Side-chain changes in a nanobody against a phosphatase-like domain

The starting design was a nanobody modelled against the phosphatase-like domain of a beta-lactamase hydrolase-like protein, lying mainly along one target helix. The structures and binding effects described here are all model predictions, and experiments might show something different. Numbering runs sequentially along each chain and follows no antibody scheme.

Target sequence: MHARPVTEHYHVTGQLKPQDMAEVASAGYKAVICMRPDGEGFFQPKFGDIEQAAKAAGLGCHYLPVGGNHSPITQAPKLKQILKETEGPVLAFCASGGRCANLYQLALQAG

Starting nanobody: QVQLQESGGGLVQPGGSLRLSCAASGDISNVFSYGWYRQAPGHQRELVAVKFSNGFAAYTESVKGRFTISRDNARKMVYLQMNSLKPEDTAVYYCNARRRLGGVSGFGTESYWGQGTQVTVSS

In silico complex, binder last:
């Protein structure tokens, strides 16, 4: 996986697979956030499978979909809360990581 | 310091259009977002639209497809094009700019506000 930092505490990447969760944990991340709504892409792993693998690897795991019926405005405060609750670096993913980076900018805007 | 001055408000019929303008001046080099907020009597100020320095824009659901935020960096202007206006859009509209706090360790931001411009949509 090719994670890139938005901040020291918040990194973003493209689509992850359940098989990647052990590597994510070994890299020192404390949680993953899935921002890609289920069913968005052909052959996209379901969040439930990501969640199972993340838990097995000892990671926190959050479903925070962005796009479609999930407005960035509504979702940004939820990201802020997840980051406040997590002691350590967090890895968020969507298709390419772009939505994850943009949502962080909105979280700075949101009260 | 960032100074913001709105203009372009007024009275318009339902279905009409207005373009709000916001002139930005001062130390704007570290502004990461410009936004428009609105406040109707008896309501809290709410975000309407925001545009970030990377080009990302976000809109509250009630204005999606009708309002467009844009910037002219050379003229230091921020605009809100408002089409298909409804009586529910009646409010004072405020320009907002946000800077990252300086340097070093903070994820905090500073907000700067204009004085507001009244938009009234009434038949």

The target's Gln109 was surrounded by the binder's Ser33, Tyr37, Asn96 and Arg98, which hydrogen-bonded to it, and Val50 and Phe52, which packed against it. The rest of the CDR2 contacts reached target Asn102, Gln105, Leu106 and Ile73, the last also touched by framework Leu47. Binder Phe32, Arg100 and Thr109 rested on target Leu108. Each step altered the parent sequence, meaning the best design up to that point.

Step 1. Changing Asn54 to Ala in the binder's CDR2 was predicted to reduce affinity sharply. The asparagine had hydrogen-bonded to target Asn102, which a methyl group cannot do. The variant could not be placed reliably on the target, however, so the lost bond was only a possible cause.

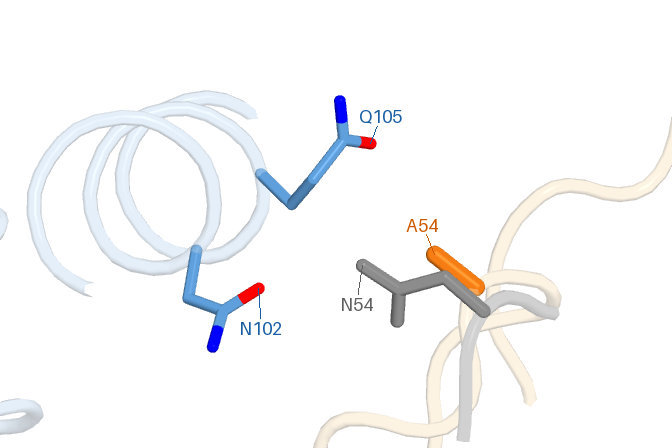
Binder Asn54 to Ala near target Asn102 and Gln105, with the old side chain gray, the new one orange and target residues blue. Each close-up shows one of several predicted models, with close polar atoms joined by dashes; the text follows the consensus of the predictions, so the two can differ.

Step 2. Between the parent sequence and a variant with Phe52 to Leu, also in CDR2, the better predicted binder was the parent. The ring had lain across target Gln105, Leu106 and Gln109. Leucine is hydrophobic too, but perhaps too small to span that stretch of helix, and its binding position remained uncertain.

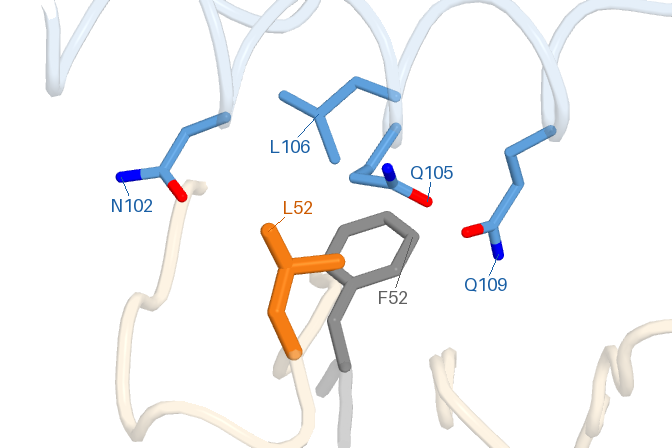
Binder Phe52 to Leu, with target Asn102, Gln105, Leu106 and Gln109.

Step 3. Set against the parent sequence, Phe52 to Thr ranked far lower for predicted binding. No dependable complex emerged. Threonine is shorter and more polar than leucine, so the larger penalty suggested that this position needed a broad nonpolar surface over target Leu106 and the neighbouring glutamines.

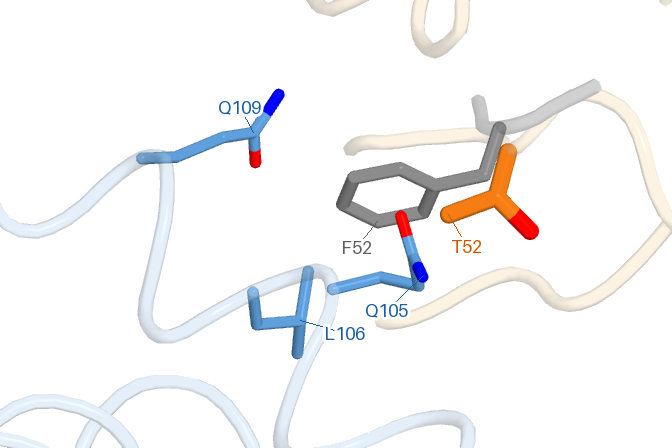
Binder Phe52 to Thr, with target Gln105, Leu106 and Gln109.

Step 4. The change of Phe107 to Trp in CDR3 was computed to enhance affinity. The phenylalanine had only grazed target Tyr104 and Leu108. The tryptophan packed against both, as well as Ala107, and reached Lys80, Leu83 and Lys84 on another target helix. Its larger ring probably filled this patch better, with the lysines' hydrocarbon stems adding to the nonpolar surface. Trp107 was carried forward.

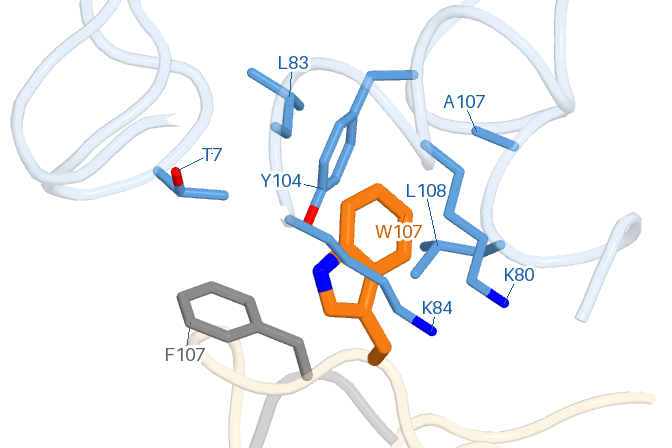
Binder Phe107 to Trp, with target Lys80, Leu83, Lys84, Tyr104, Ala107 and Leu108.

Step 5. Comparing the new parent sequence with its Asn54 to Thr variant, neither was clearly the better predicted binder. The hydrogen bond to target Asn102 disappeared, and the threonine made no persistent contact. That bond therefore seemed dispensable, and its loss alone could not explain the alanine result. The parent kept Asn54.

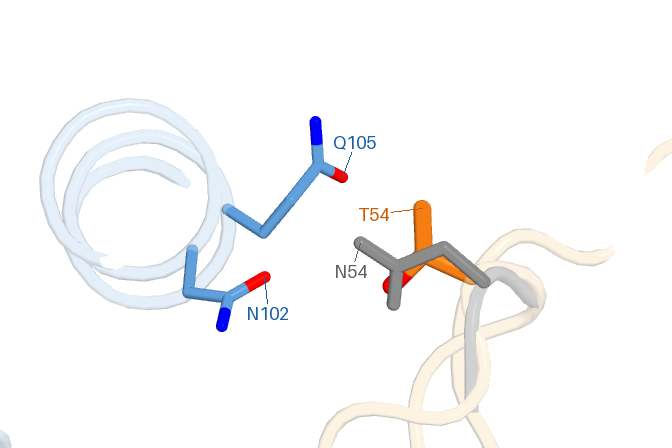
Binder Asn54 to Thr, with target Asn102 and Gln105.

Step 6. Measured against the parent's predicted binding, Ala58 to Phe in CDR2 ranked far lower. The alanine had fitted against target Ile73 and Leu106, whereas the variant found no trustworthy binding position. A phenyl ring suits such hydrophobic neighbours chemically, but there was probably no room for it.

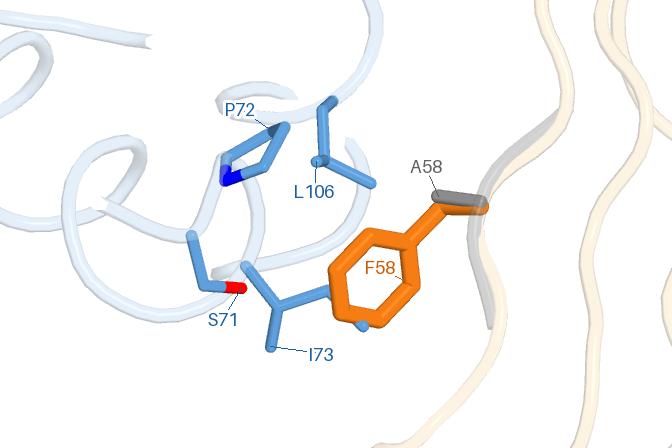
Binder Ala58 to Phe, laid onto the earlier design's pose, with target Ser71, Pro72, Ile73 and Leu106.

Step 7. Two CDR3 changes made together, Val104 to Ser and Ser105 to Glu, raised the predicted affinity. The valine had brushed target Thr7, and its replacement had no lasting contact. Where Ser105 had not engaged the target, the longer glutamate hydrogen-bonded to Thr7, His9 and the backbone of Glu8, and packed against Thr7 and Glu8. These contacts may have outweighed repulsion from Glu8's nearby negative charge, although neither change was tested alone. Both entered the parent sequence.

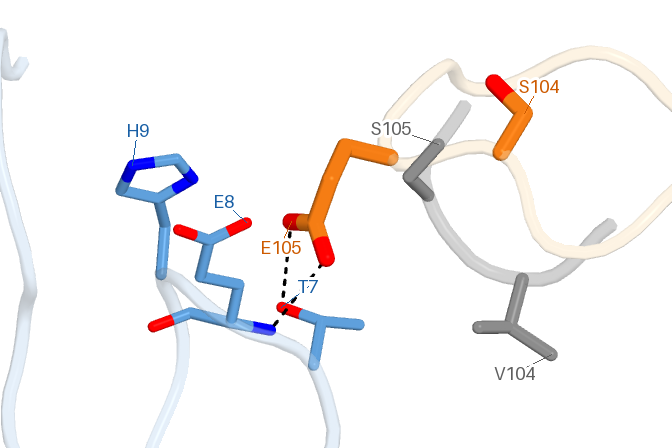
Binder Val104 to Ser and Ser105 to Glu, with target Thr7, Glu8 and His9.

Step 8. Of the parent sequence and a Phe52 to Ala variant, the parent was by far the better predicted binder. Alanine removed the whole ring that had covered target Gln105, Leu106 and Gln109, and the complex became poorly defined. Nonpolar character without bulk was apparently insufficient.

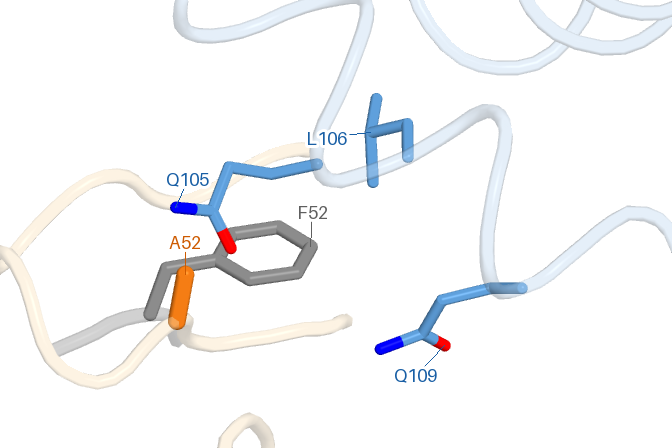
Binder Phe52 to Ala, with target Gln105, Leu106 and Gln109.

Step 9. A variant combining Phe32 to Trp in CDR1 with Thr109 to Ile in CDR3 ranked far below the parent sequence in predicted binding. Phe32 had packed against target Leu108, which the threonine touched only lightly. Extra bulk may have crowded that leucine, but with no reliable structure and both changes present, neither could be singled out.

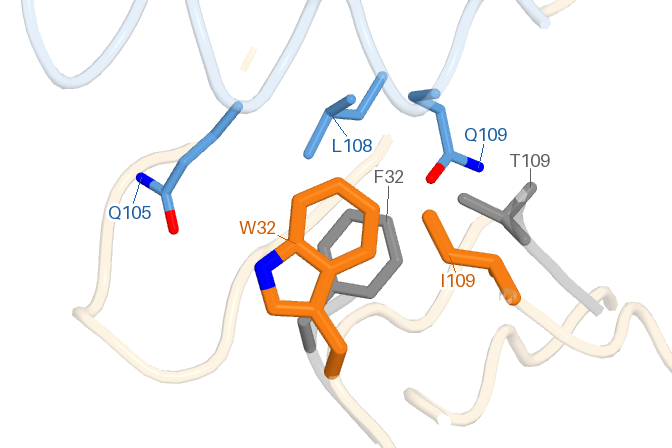
Binder Phe32 to Trp and Thr109 to Ile, with target Gln105, Leu108 and Gln109.

Step 10. Asn54 to Thr, now in the parent sequence carrying Ser104 and Glu105, was predicted to be roughly neutral for affinity. The threonine gave up the bond to target Asn102 and packed against target Gln105. Elsewhere, binder Leu47 lost contact with target Ile73, and binder Arg98 lost a hydrogen bond to target Gln109. A compact polar residue again seemed acceptable here, though Asn54 stayed.

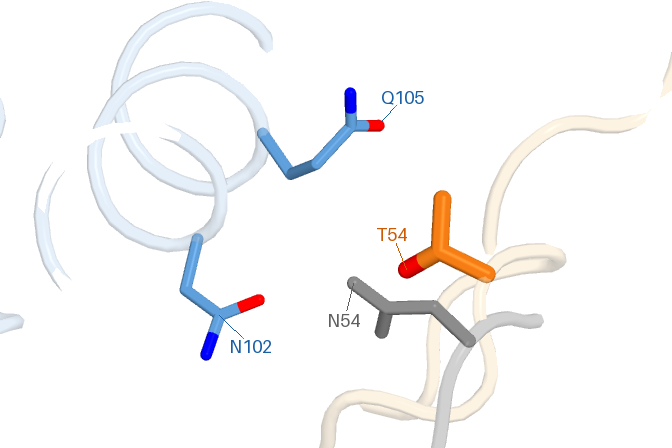
Binder Asn54 to Thr, with target Asn102 and Gln105.

Step 11. Between the parent sequence and Arg100 to Gln in CDR3, the prediction favored the parent as a binder. In the parent, the arginine both packed against target Leu108 and hydrogen-bonded to target Tyr104. Glutamine kept the packing but lost the bond, probably because it lacked the reach.

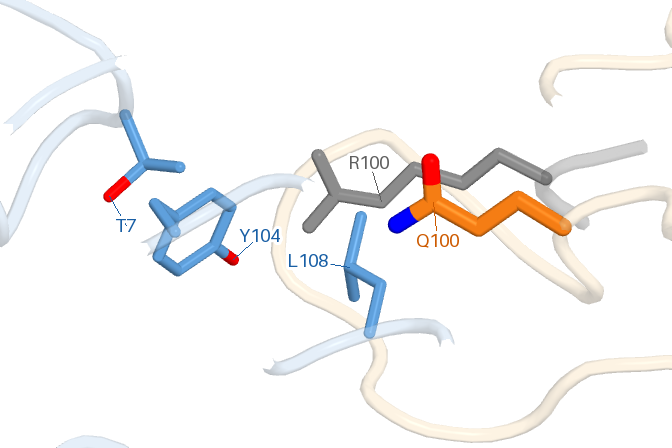
Binder Arg100 to Gln, with target Thr7, Tyr104 and Leu108.

Step 12. Relative to the parent sequence, Phe52 to Asn combined with Arg98 to Trp in CDR3 came out far lower for predicted binding. Both original residues had packed against target Gln109, and the arginine had also hydrogen-bonded to its side chain and backbone. The variant's placement was unresolved. Losing Phe52 might have sufficed, given the earlier substitutions, so the tryptophan's own effect remained unknown.

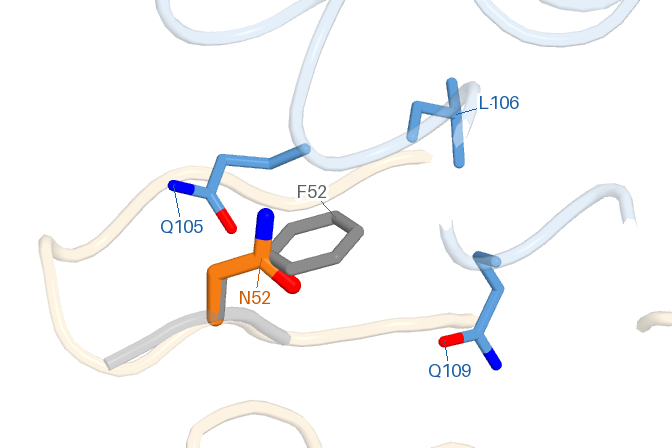
Binder Phe52 to Asn, laid onto the earlier design's pose, with target Gln105, Leu106 and Gln109.

Step 13. Changing the binder's Thr109 to Ser lowered the computed affinity. Both side chains made only glancing contact with target Leu108, so the local contacts explained little. However, binder Arg98 lost a hydrogen bond to target Gln109, and binder Trp107 no longer packed against target Lys84. The branched threonine may have helped hold CDR3 in shape.

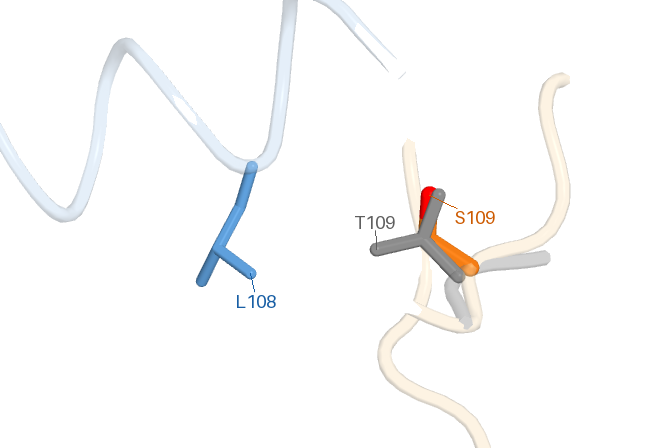
Binder Thr109 to Ser, with target Leu108.

Step 14. Of the parent sequence and a Phe52 to Ser variant, the parent was expected to bind much better. The serine still touched target Gln105 but reached neither Leu106 nor Gln109, and binder Arg98 also lost a hydrogen bond to that glutamine at position 109. This supported the idea that the ring mattered by spanning successive turns of the helix.

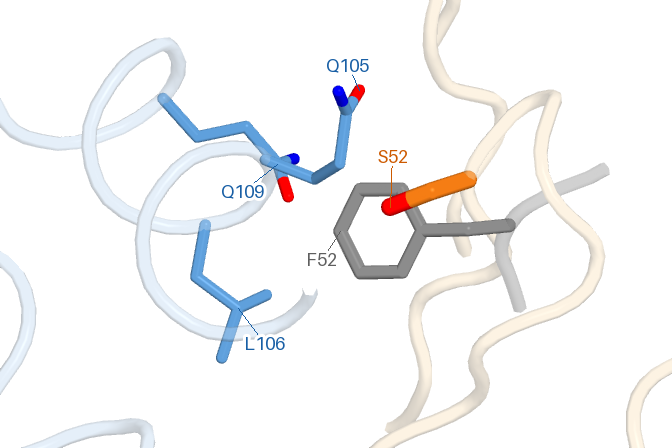
Binder Phe52 to Ser, with target Gln105, Leu106 and Gln109.

Step 15. Phe56 to Leu in CDR2 placed far behind the parent sequence for predicted binding. The ring had packed against target Asn102 and Leu106, and the leucine variant did not settle into a credible complex. As at binder position 52, a flat aromatic face probably covered the helix better than a branched aliphatic group.

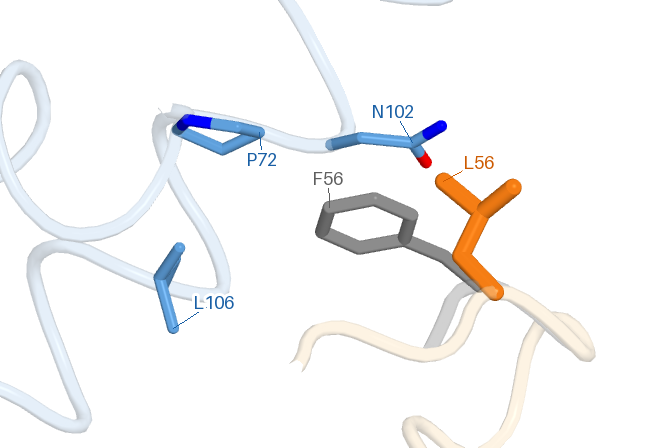
Binder Phe56 to Leu, laid onto the earlier design's pose, with target Pro72, Asn102 and Leu106.

Step 16. Together, Asn54 to Gly and Glu105 to Asp were predicted to cost a great deal of affinity. Glycine could have loosened CDR2 beside target Asn102, while the shorter aspartate might have missed the glutamate's hydrogen bonds to target Thr7, Glu8 and His9. The model was too uncertain to confirm either idea, and the effects could not be separated.

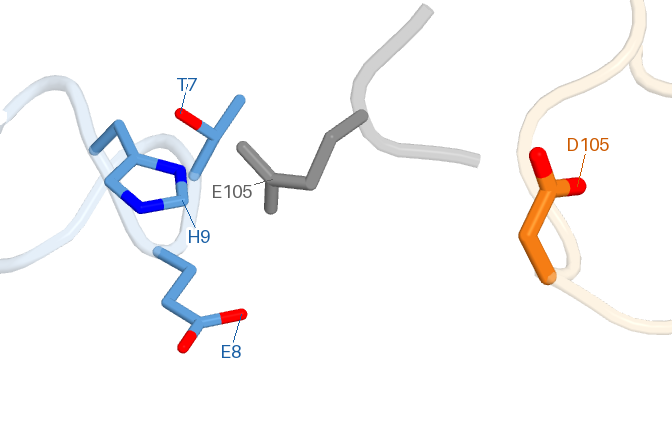
Binder Glu105 to Asp, laid onto the earlier design's pose, with target Thr7, Glu8 and His9.

Step 17. Between the parent sequence and Asn54 to Arg, the parent was the stronger predicted binder by a wide margin. Arginine can donate hydrogen bonds, but it is long and charged, and no convincing arrangement replaced the contact with target Asn102. Taken with alanine and threonine, this suggested a preference for modestly sized, neutral polar side chains.

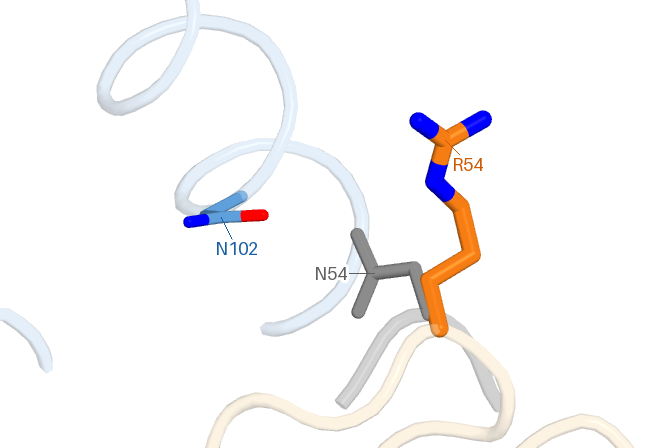
Binder Asn54 to Arg, laid onto the earlier design's pose, with target Asn102.

Step 18. Benchmarked against the parent sequence, Arg98 to Lys ranked higher for predicted binding. Lysine kept the packing against target Gln109 and the hydrogen bond to its backbone, but not the bond to its side chain. Binder Phe32 gained contact with that glutamine, while binder Ser33 lost its bond to it and binder Phe56 left target Leu106. The slimmer lysine may have allowed a better fit, though the contacts did not clearly explain the gain. Lys98 was kept.

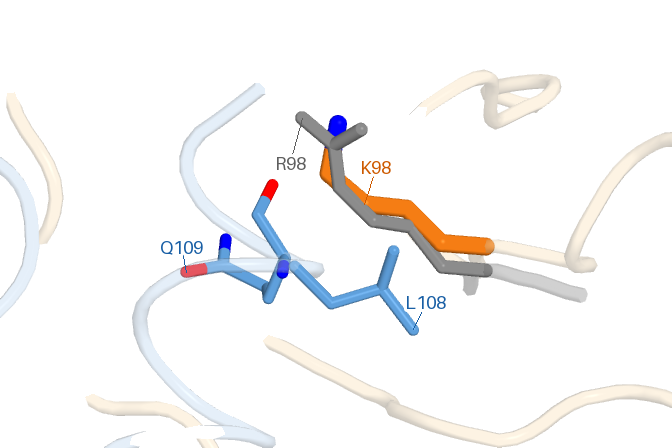
Binder Arg98 to Lys, with target Leu108 and Gln109.

The best design overall came from step 18 and carried Arg98 to Lys, Val104 to Ser, Ser105 to Glu and Phe107 to Trp, all in CDR3. It was predicted to bind far better than the starting nanobody, and its interface was modelled with confidence.

Final nanobody: QVQLQESGGGLVQPGGSLRLSCAASGDISNVFSYGWYRQAPGHQRELVAVKFSNGFAAYTESVKGRFTISRDNARKMVYLQMNSLKPEDTAVYYCNAKRRLGGSEGWGTESYWGQGTQVTVSS

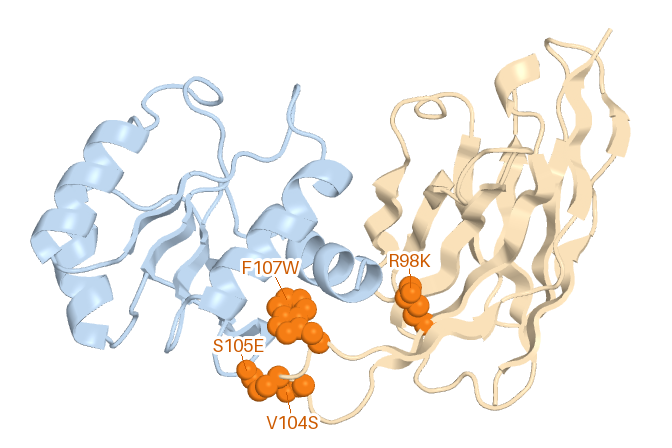
The whole final complex, with the target pale blue, the binder pale orange and side chains that differ from the start as orange spheres.

The predictions favored a binder that covered the target helix from Asn102 to Gln109 and extended onto the surfaces beside it. On the binder, that meant phenylalanines at 52 and 56 against the helix, a small residue at 58 against target Ile73 and Leu106, and asparagine or threonine at 54. Target Gln109 was held by binder Tyr37 and position 98, where lysine was preferred to arginine. In CDR3, the models also favored arginine at 100 to reach target Tyr104, threonine over serine at 109, and tryptophan at 107 to fill the patch around target Leu83 and Ala107. Binder Glu105, favored as a pair with Ser104, added hydrogen bonds to the target's Glu8–His9 loop.

The changes to avoid, on these predictions, were replacing either CDR2 phenylalanine with something smaller, putting a ring at 58, using alanine or arginine at 54, shortening 100 or trimming 109, and enlarging 32 and 109 together.